Shaping a minibinder for a bacterial DUF1934 protein

A phenylalanine stands on a loop at one edge of our binding site, with both helices of the starting binder gathered around it. It belongs to our target, a bacterial DUF1934 domain-containing protein, whose strands form most of the remaining site. Every structure and every change in binding you will meet here is a computed prediction, unconfirmed by measurement.

The target sequence: MNKANNSHNTEITICSTQHDISEETTETVYTGEYRFLAGTHIISYDEYFQEEGNIPSKTTSLVKINENFIHIAKKGTITTQMHFDPCKTYQGNYQTPFGSFAMLIDTEQISVSEQENEIKADFKYHLSLNHCPVSRYTIQIRIKK

The starting binder, 63 residues long: MSELEELARMLYNLLVMLRPGVDLSNERIRRRWQAKANELAEIGYAAYEAARGGSSASRRARQ

Modelled complex:
């Protein structure tokens, strides 16, 4: 939160495929910040969501990537966390005025590689909400310096 | 807006924000995500009503 905004700007590309609801692949490029700390790649980027047609709302995503896990924390329009570890099911919650929804994430194998000027993380997971299957996802995150 | 509709809207926003790059300008895609959100909202709202203010008419024993 308190990091200087003049850290390394970098290009972050996220390829996302949802397999059950829309079955489409998207590729989105963000300009964000990158650092490496204690064996973990850390990126942050902003997303803007136009819901009501008035003022766009912002969500900031913080992503931590290493060989053992990927963690995504979102704060803003949506505030939530997702943890991706092939060795255990993550159980989180999403709060609403009408009750808490259990968020379960089952992660398949993750793969993190460093290439010349690029870090690439690939992972697949299945999301359930209140024990109802929502979708399976295939995600690739590419970070350039 | 009814409570159920409000919950469905909140779940829709969650689902689309959890996947980066969802094309919200494509109506077919929006409708499929909204349908899933509606399904989840109906299930969750029914549980919410039963726990909060619904009758305990099925107060059967602890079977």

That phenylalanine is the target's F98. Each round makes substitutions in the binder and is compared with the working design, our best so far.

We begin with G21→T in the binder's loop, plus K36→L and I43→V in helix 2. The predicted verdict is greatly reduced binding. Originally, G21's backbone hydrogen-bonds to target T26, K36 meets I21, P133 and V134, and I43 touches C132. The variant finds no reliable placement, so we cannot single out a cause.

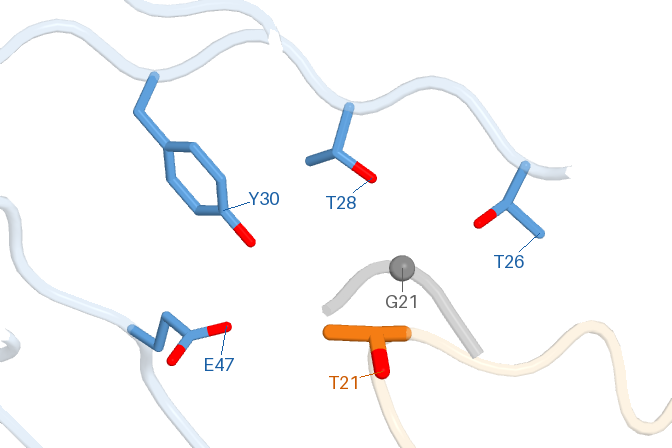
G21→T laid onto the earlier pose near T26 and T28, with the old side chain gray, the new one orange and target residues blue. Throughout, dashed lines are the polar contacts of just the one model drawn; a bond that most other predictions lack is treated as absent in the text.

Introduced into helix 1, L11→V gives a predicted affinity that is conserved. Leucine reaches the target's Y94 and F101, while the shorter valine keeps only F101. A smaller hydrophobic group apparently suffices, though we keep leucine.

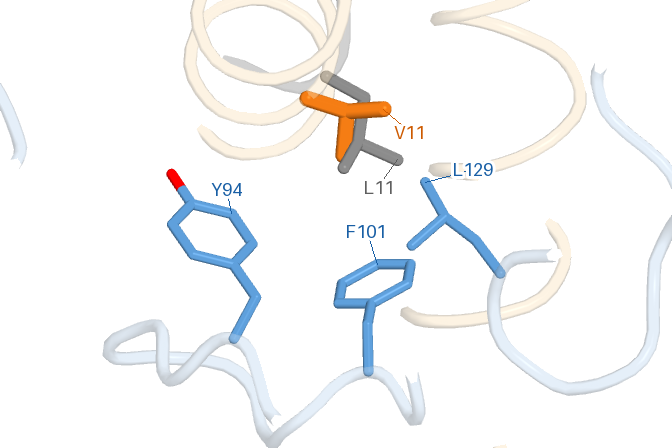
L11→V beside target Y94 and F101.

Predicted affinity after Y45→G, in helix 2, is reduced. The tyrosine rests against target F98, and glycine makes no lasting contact. Losing that aromatic cover probably hurts, and glycine may also loosen the helix.

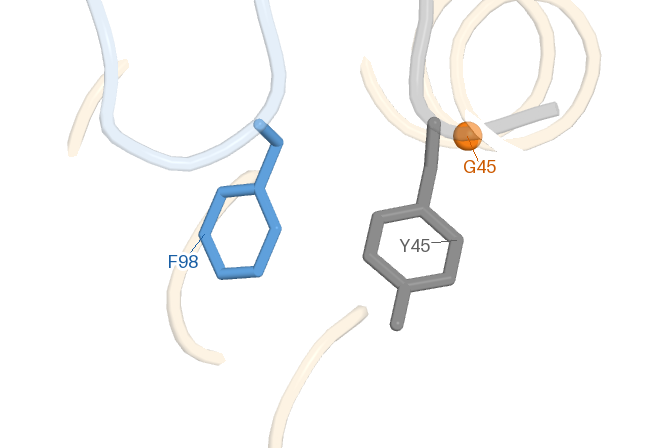
Y45→G beside target F98.

With R32→K, also in helix 2, the modelled association seems to hold. Both long side chains lie against target I21, but lysine drops the hydrogen bond to its backbone. That bond looks dispensable.

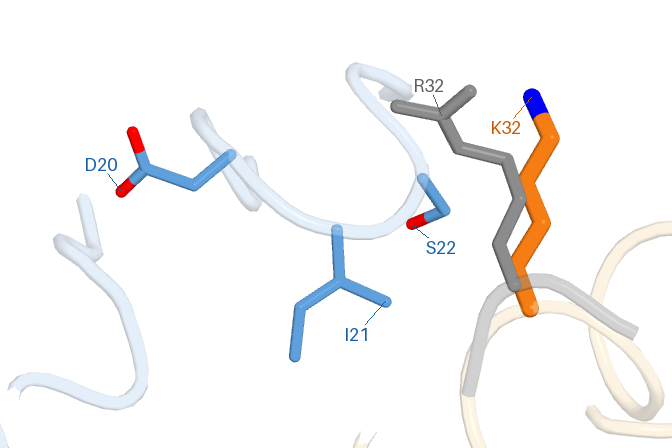
R32→K near target D20, I21 and S22.

One helical turn along, K36→Q is predicted to be inconsequential. Lysine leans on the target's I21 and V134 and bonds to the P133 backbone. Glutamine instead hydrogen-bonds to D20 and the V134 backbone, which seems an even trade.

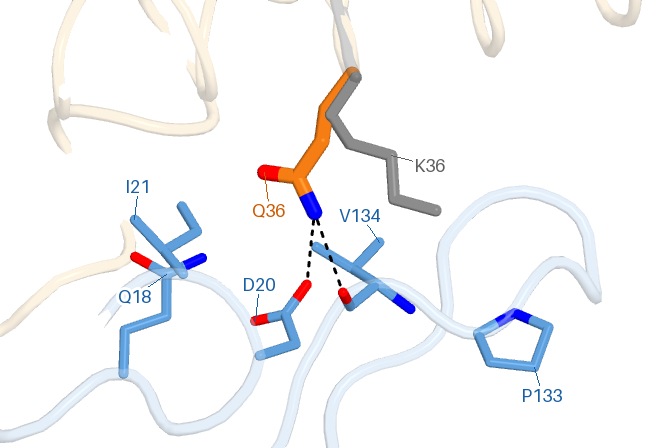
K36→Q among target D20, I21, P133 and V134.

The computed verdict on Y48→Q, further along helix 2, is unchanged binding. The tyrosine contacts target F98, whereas glutamine only grazes that loop. Of the binder's two tyrosines here, Y45 appears to matter more.

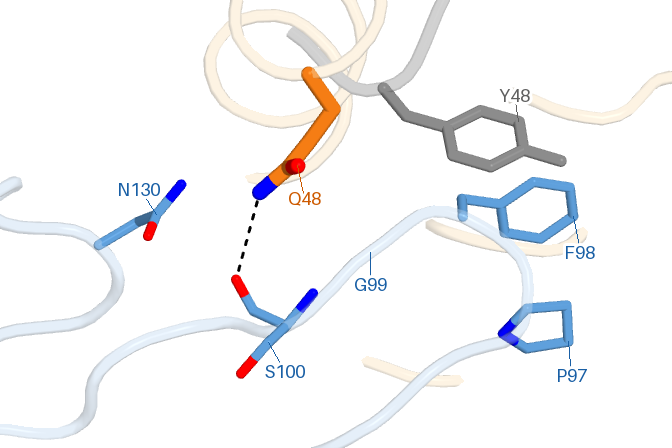
Y48→Q beside the target loop around F98.

Placed in the binder, R32→Q leaves predicted affinity about where it was. Glutamine, like lysine, stays against target I21 without the backbone bond. So the positive charge seems optional too.

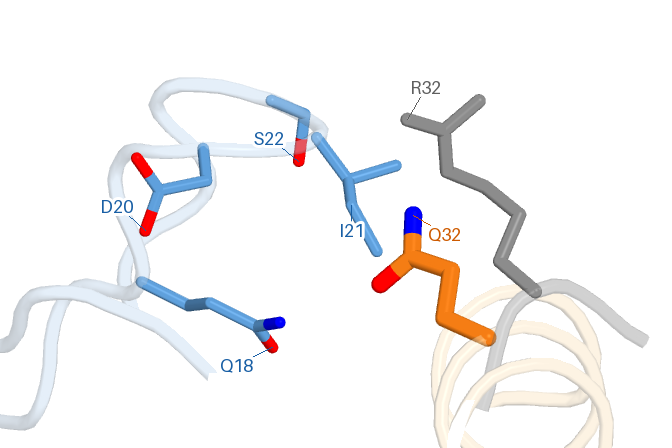
R32→Q near target I21 and S22.

Expected affinity after M17→E, in helix 1, is essentially unchanged. Methionine lies against the target's T59 and I78. Glutamate preserves both contacts and adds a hydrogen bond to T59, which may offset the cost of sheltering a charge. Our working design is still the starting sequence.

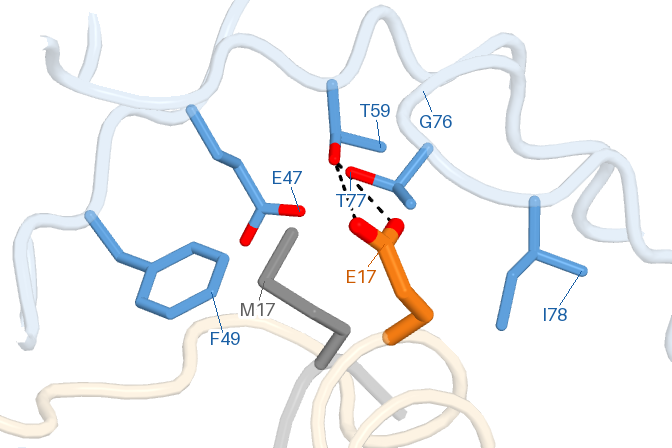
M17→E beside target T59 and I78.

With P20→M, in the loop, the predicted association deteriorates sharply. Proline sits against target I14, but with methionine the complex has no dependable pose. Proline's ring restricts the backbone, so it plausibly holds this loop in a shape that fits the strands.

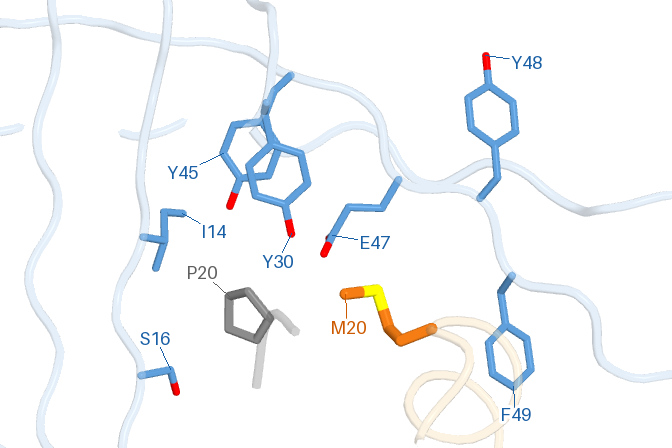
P20→M laid onto the earlier pose near target I14, S16 and Y30.

Next come E3→L and L18→E in helix 1, with W33→L in helix 2, a combination predicted to be detrimental. Position 3 keeps its contact with target F98. Position 18 exchanges M82 for hydrogen bonds to Y125 and Y137, and position 33 loses Q18 and Y137, retaining I21. Putting a charge in place of a hydrophobic contact is a reasonable suspect, but it is not tested alone.

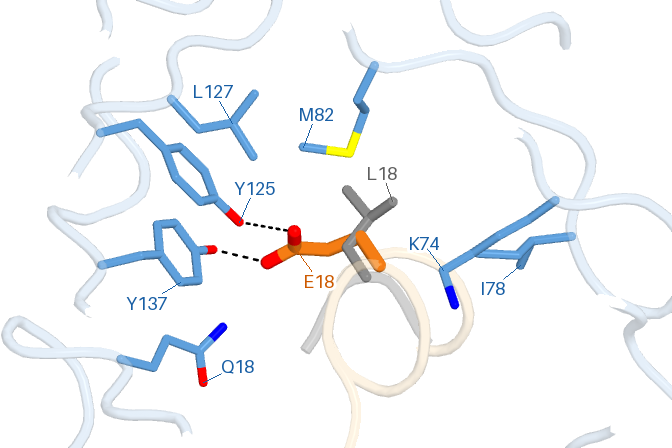
L18→E among target M82, Y125 and Y137.

The predicted verdict on L7→H, R9→I and L18→W, all in helix 1, is much weaker binding. Beforehand, L7 nestles among the target's T96, F98 and F101, L18 meets M82, and R9 merely brushes E51. Afterwards no convincing pose emerges. Polar histidine or bulky tryptophan could each disrupt a leucine's fit, and we cannot separate their effects.

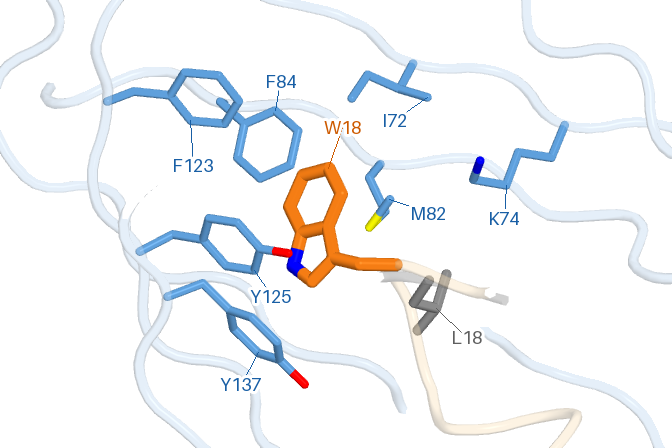
L18→W laid onto the earlier pose near target I72, M82 and Y125.

Introduced into helix 1, N13→R gives an improved predicted affinity. Asparagine touches target F49 and hydrogen-bonds to E51. Arginine keeps F49, reaches T77 and forms a salt bridge with E51. Its length and charge may suit this acidic loop, although the contacts alone do not establish the cause. This becomes the working design.

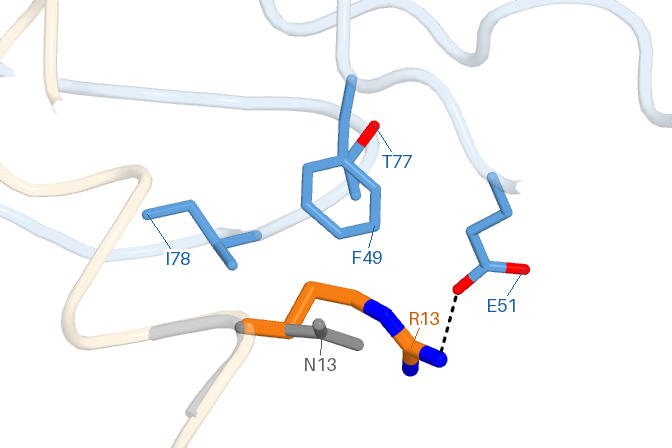
N13→R beside target F49, E51 and T77.

Predicted affinity after R19→Y and L24→V in the loop, together with W33→L, is improved. Arginine 19 has hydrogen bonds to the target's S16 and T26 and a salt bridge with E24. Tyrosine gives these up and lies against Q18 and Y137. Valine 24 keeps F49, while leucine 33 largely withdraws from Q18, I21 and Y137. Elsewhere, binder L14 picks up I78 and M103. Perhaps the tyrosine takes over surface that the tryptophan vacates, but the credit belongs to the set, and we carry all three forward.

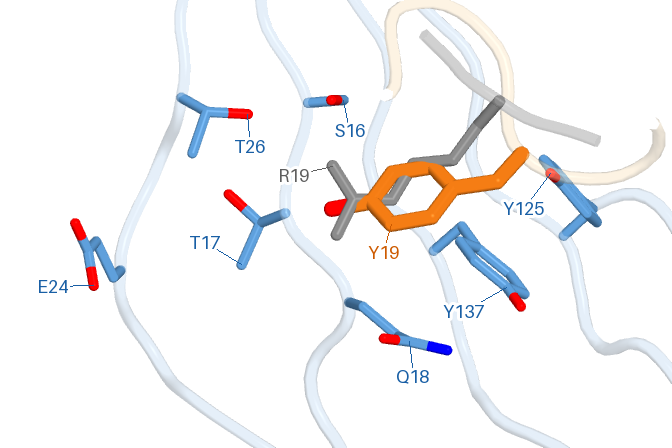
R19→Y near target S16, Q18, E24 and Y137.

With M17→K, the modelled association seems to deteriorate. Methionine now contacts the target's T59, K74 and I78. Lysine keeps I78 but turns toward F49, T77 and S57 and pairs with E51, while binder L14 loses M103 and L129. Since glutamate was tolerated earlier and stayed with T59, a positive charge may be unwelcome near K74. Even a new salt bridge can accompany a predicted loss.

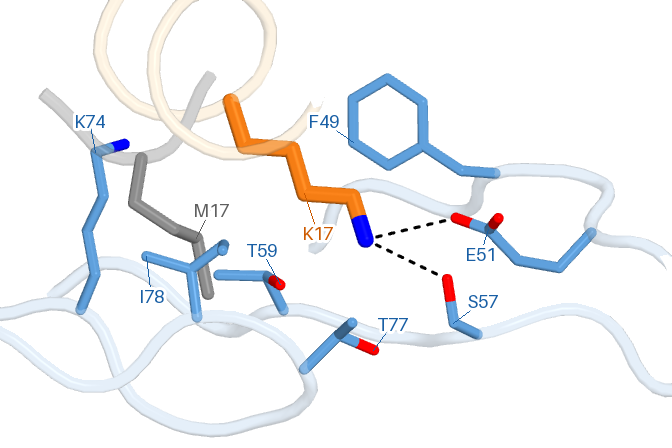
M17→K among target E51, T59, K74 and I78.

Taken together, R13→D, Y19→W and E27→P are predicted to make little difference. Aspartate loses the salt bridge to target E51. Tryptophan keeps Q18 and Y137 and adds a hydrogen bond to S16. Position 27, in helix 2, has no persistent contact either way. A second aromatic seems acceptable at 19, though gains and losses could be cancelling.

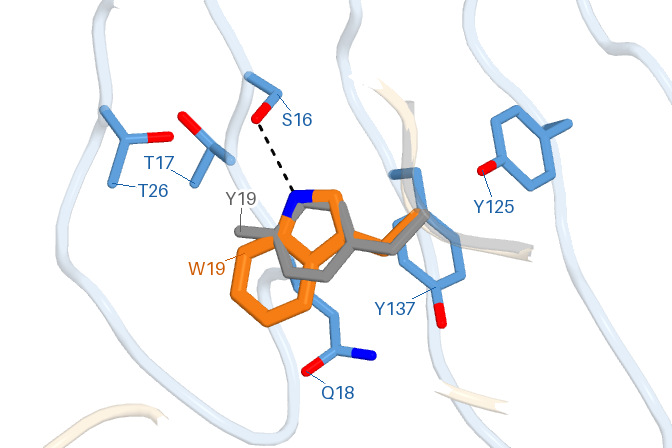
Y19→W beside target S16, Q18 and Y137.

The computed verdict on R13→A alone is unchanged binding. Alanine gives up target E51 and scarcely reaches I78. So although arginine helped when it arrived, its salt bridge appears unnecessary in the present design, and the contacts do not explain why. We keep the arginine.

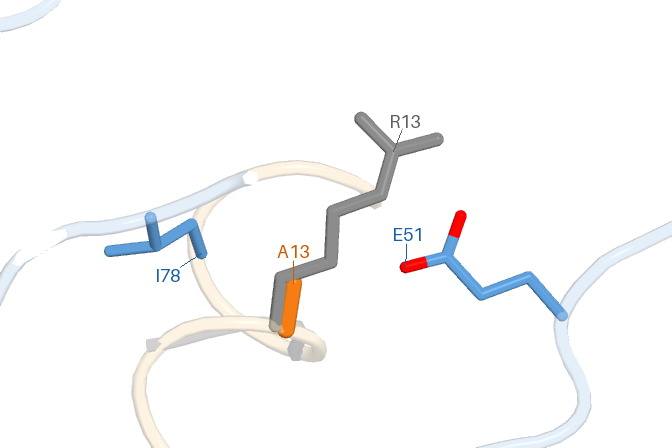
R13→A near target E51 and I78.

Introduced together, M17→R, P20→K and Y48→K give a severely compromised predicted affinity. The binder shifts on the target. Arginine 17 leaves T59 and K74 and pairs with E51, much as lysine did. Proline 20, by now seated among the target's I72, M82, Y125 and I139, gives way to a lysine lying over by Y30, E47 and F49. Lysine 48 hardly reaches F98. This echoes the single substitutions at 17 and 20, without apportioning the damage.

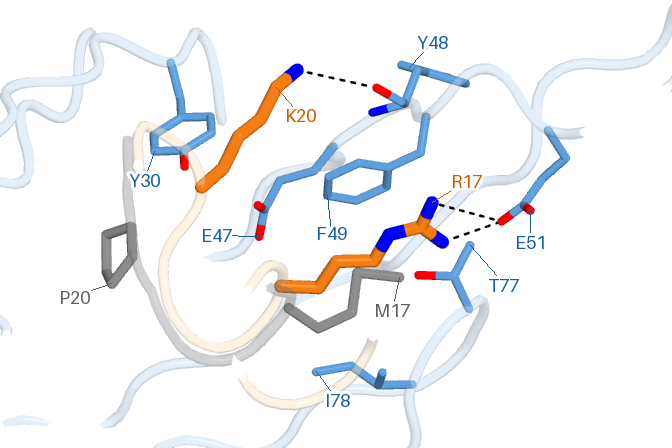
M17→R and P20→K near target Y30, E47, F49 and E51, with the old binder laid onto the new pose.

Expected affinity after L7→I and L15→Y in helix 1, with I29→A in helix 2, is greatly reduced. Isoleucine 7 keeps target F98 but loses T96 and F101. Tyrosine 15 retains V134 and adds a hydrogen bond to Q18, while position 29 loses a marginal touch on T26. Isoleucine branches closer to the backbone and may fill leucine's space poorly, though any of the three could contribute.

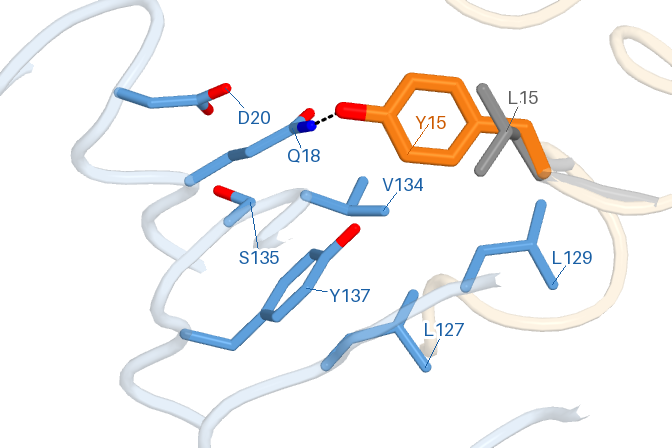
L15→Y near target Q18 and V134.

The best design overall carries N13→R, R19→Y, L24→V and W33→L. It is predicted to bind far better than the start, with a confidently modelled interface.

Its sequence: MSELEELARMLYRLLVMLYPGVDVSNERIRRRLQAKANELAEIGYAAYEAARGGSSASRRARQ

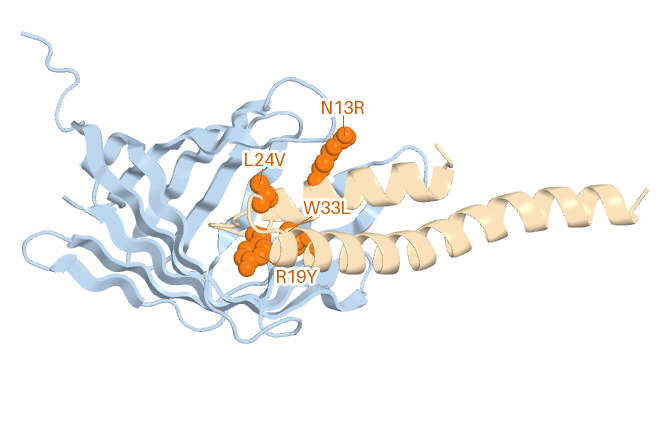
The final complex, with the target pale blue, the binder pale orange and side chains that differ from the start as orange spheres.

So what does this target want? The predictions favor a hydrophobic face on helix 1, with L7 against the target's T96, F98 and F101, L14 against I78, Y94, M103 and L129, L15 against V134, and L18 against M82, M103 and L127. That preference rests on contacts and combined substitutions, since none of these leucines is changed alone. Methionine suits position 17, and Y45 should keep covering target F98.

In the binder's loop, the predictions favor proline at 20, an aromatic at 19 against the target's Q18 and Y137, and a hydrophobic residue at 24 against F49. That aromatic arrives alongside the smaller V24 and L33, so the three are best kept together. Positions 11, 32, 36 and 48 accept the single substitutions tried, and the arginine at 13 appears replaceable in the final design.

The predictions argue against replacing P20, stripping away Y45 or placing a positive charge at 17. More tentatively, they discourage disturbing L7 or putting a charged or bulky residue at 18, even where it brings new hydrogen bonds.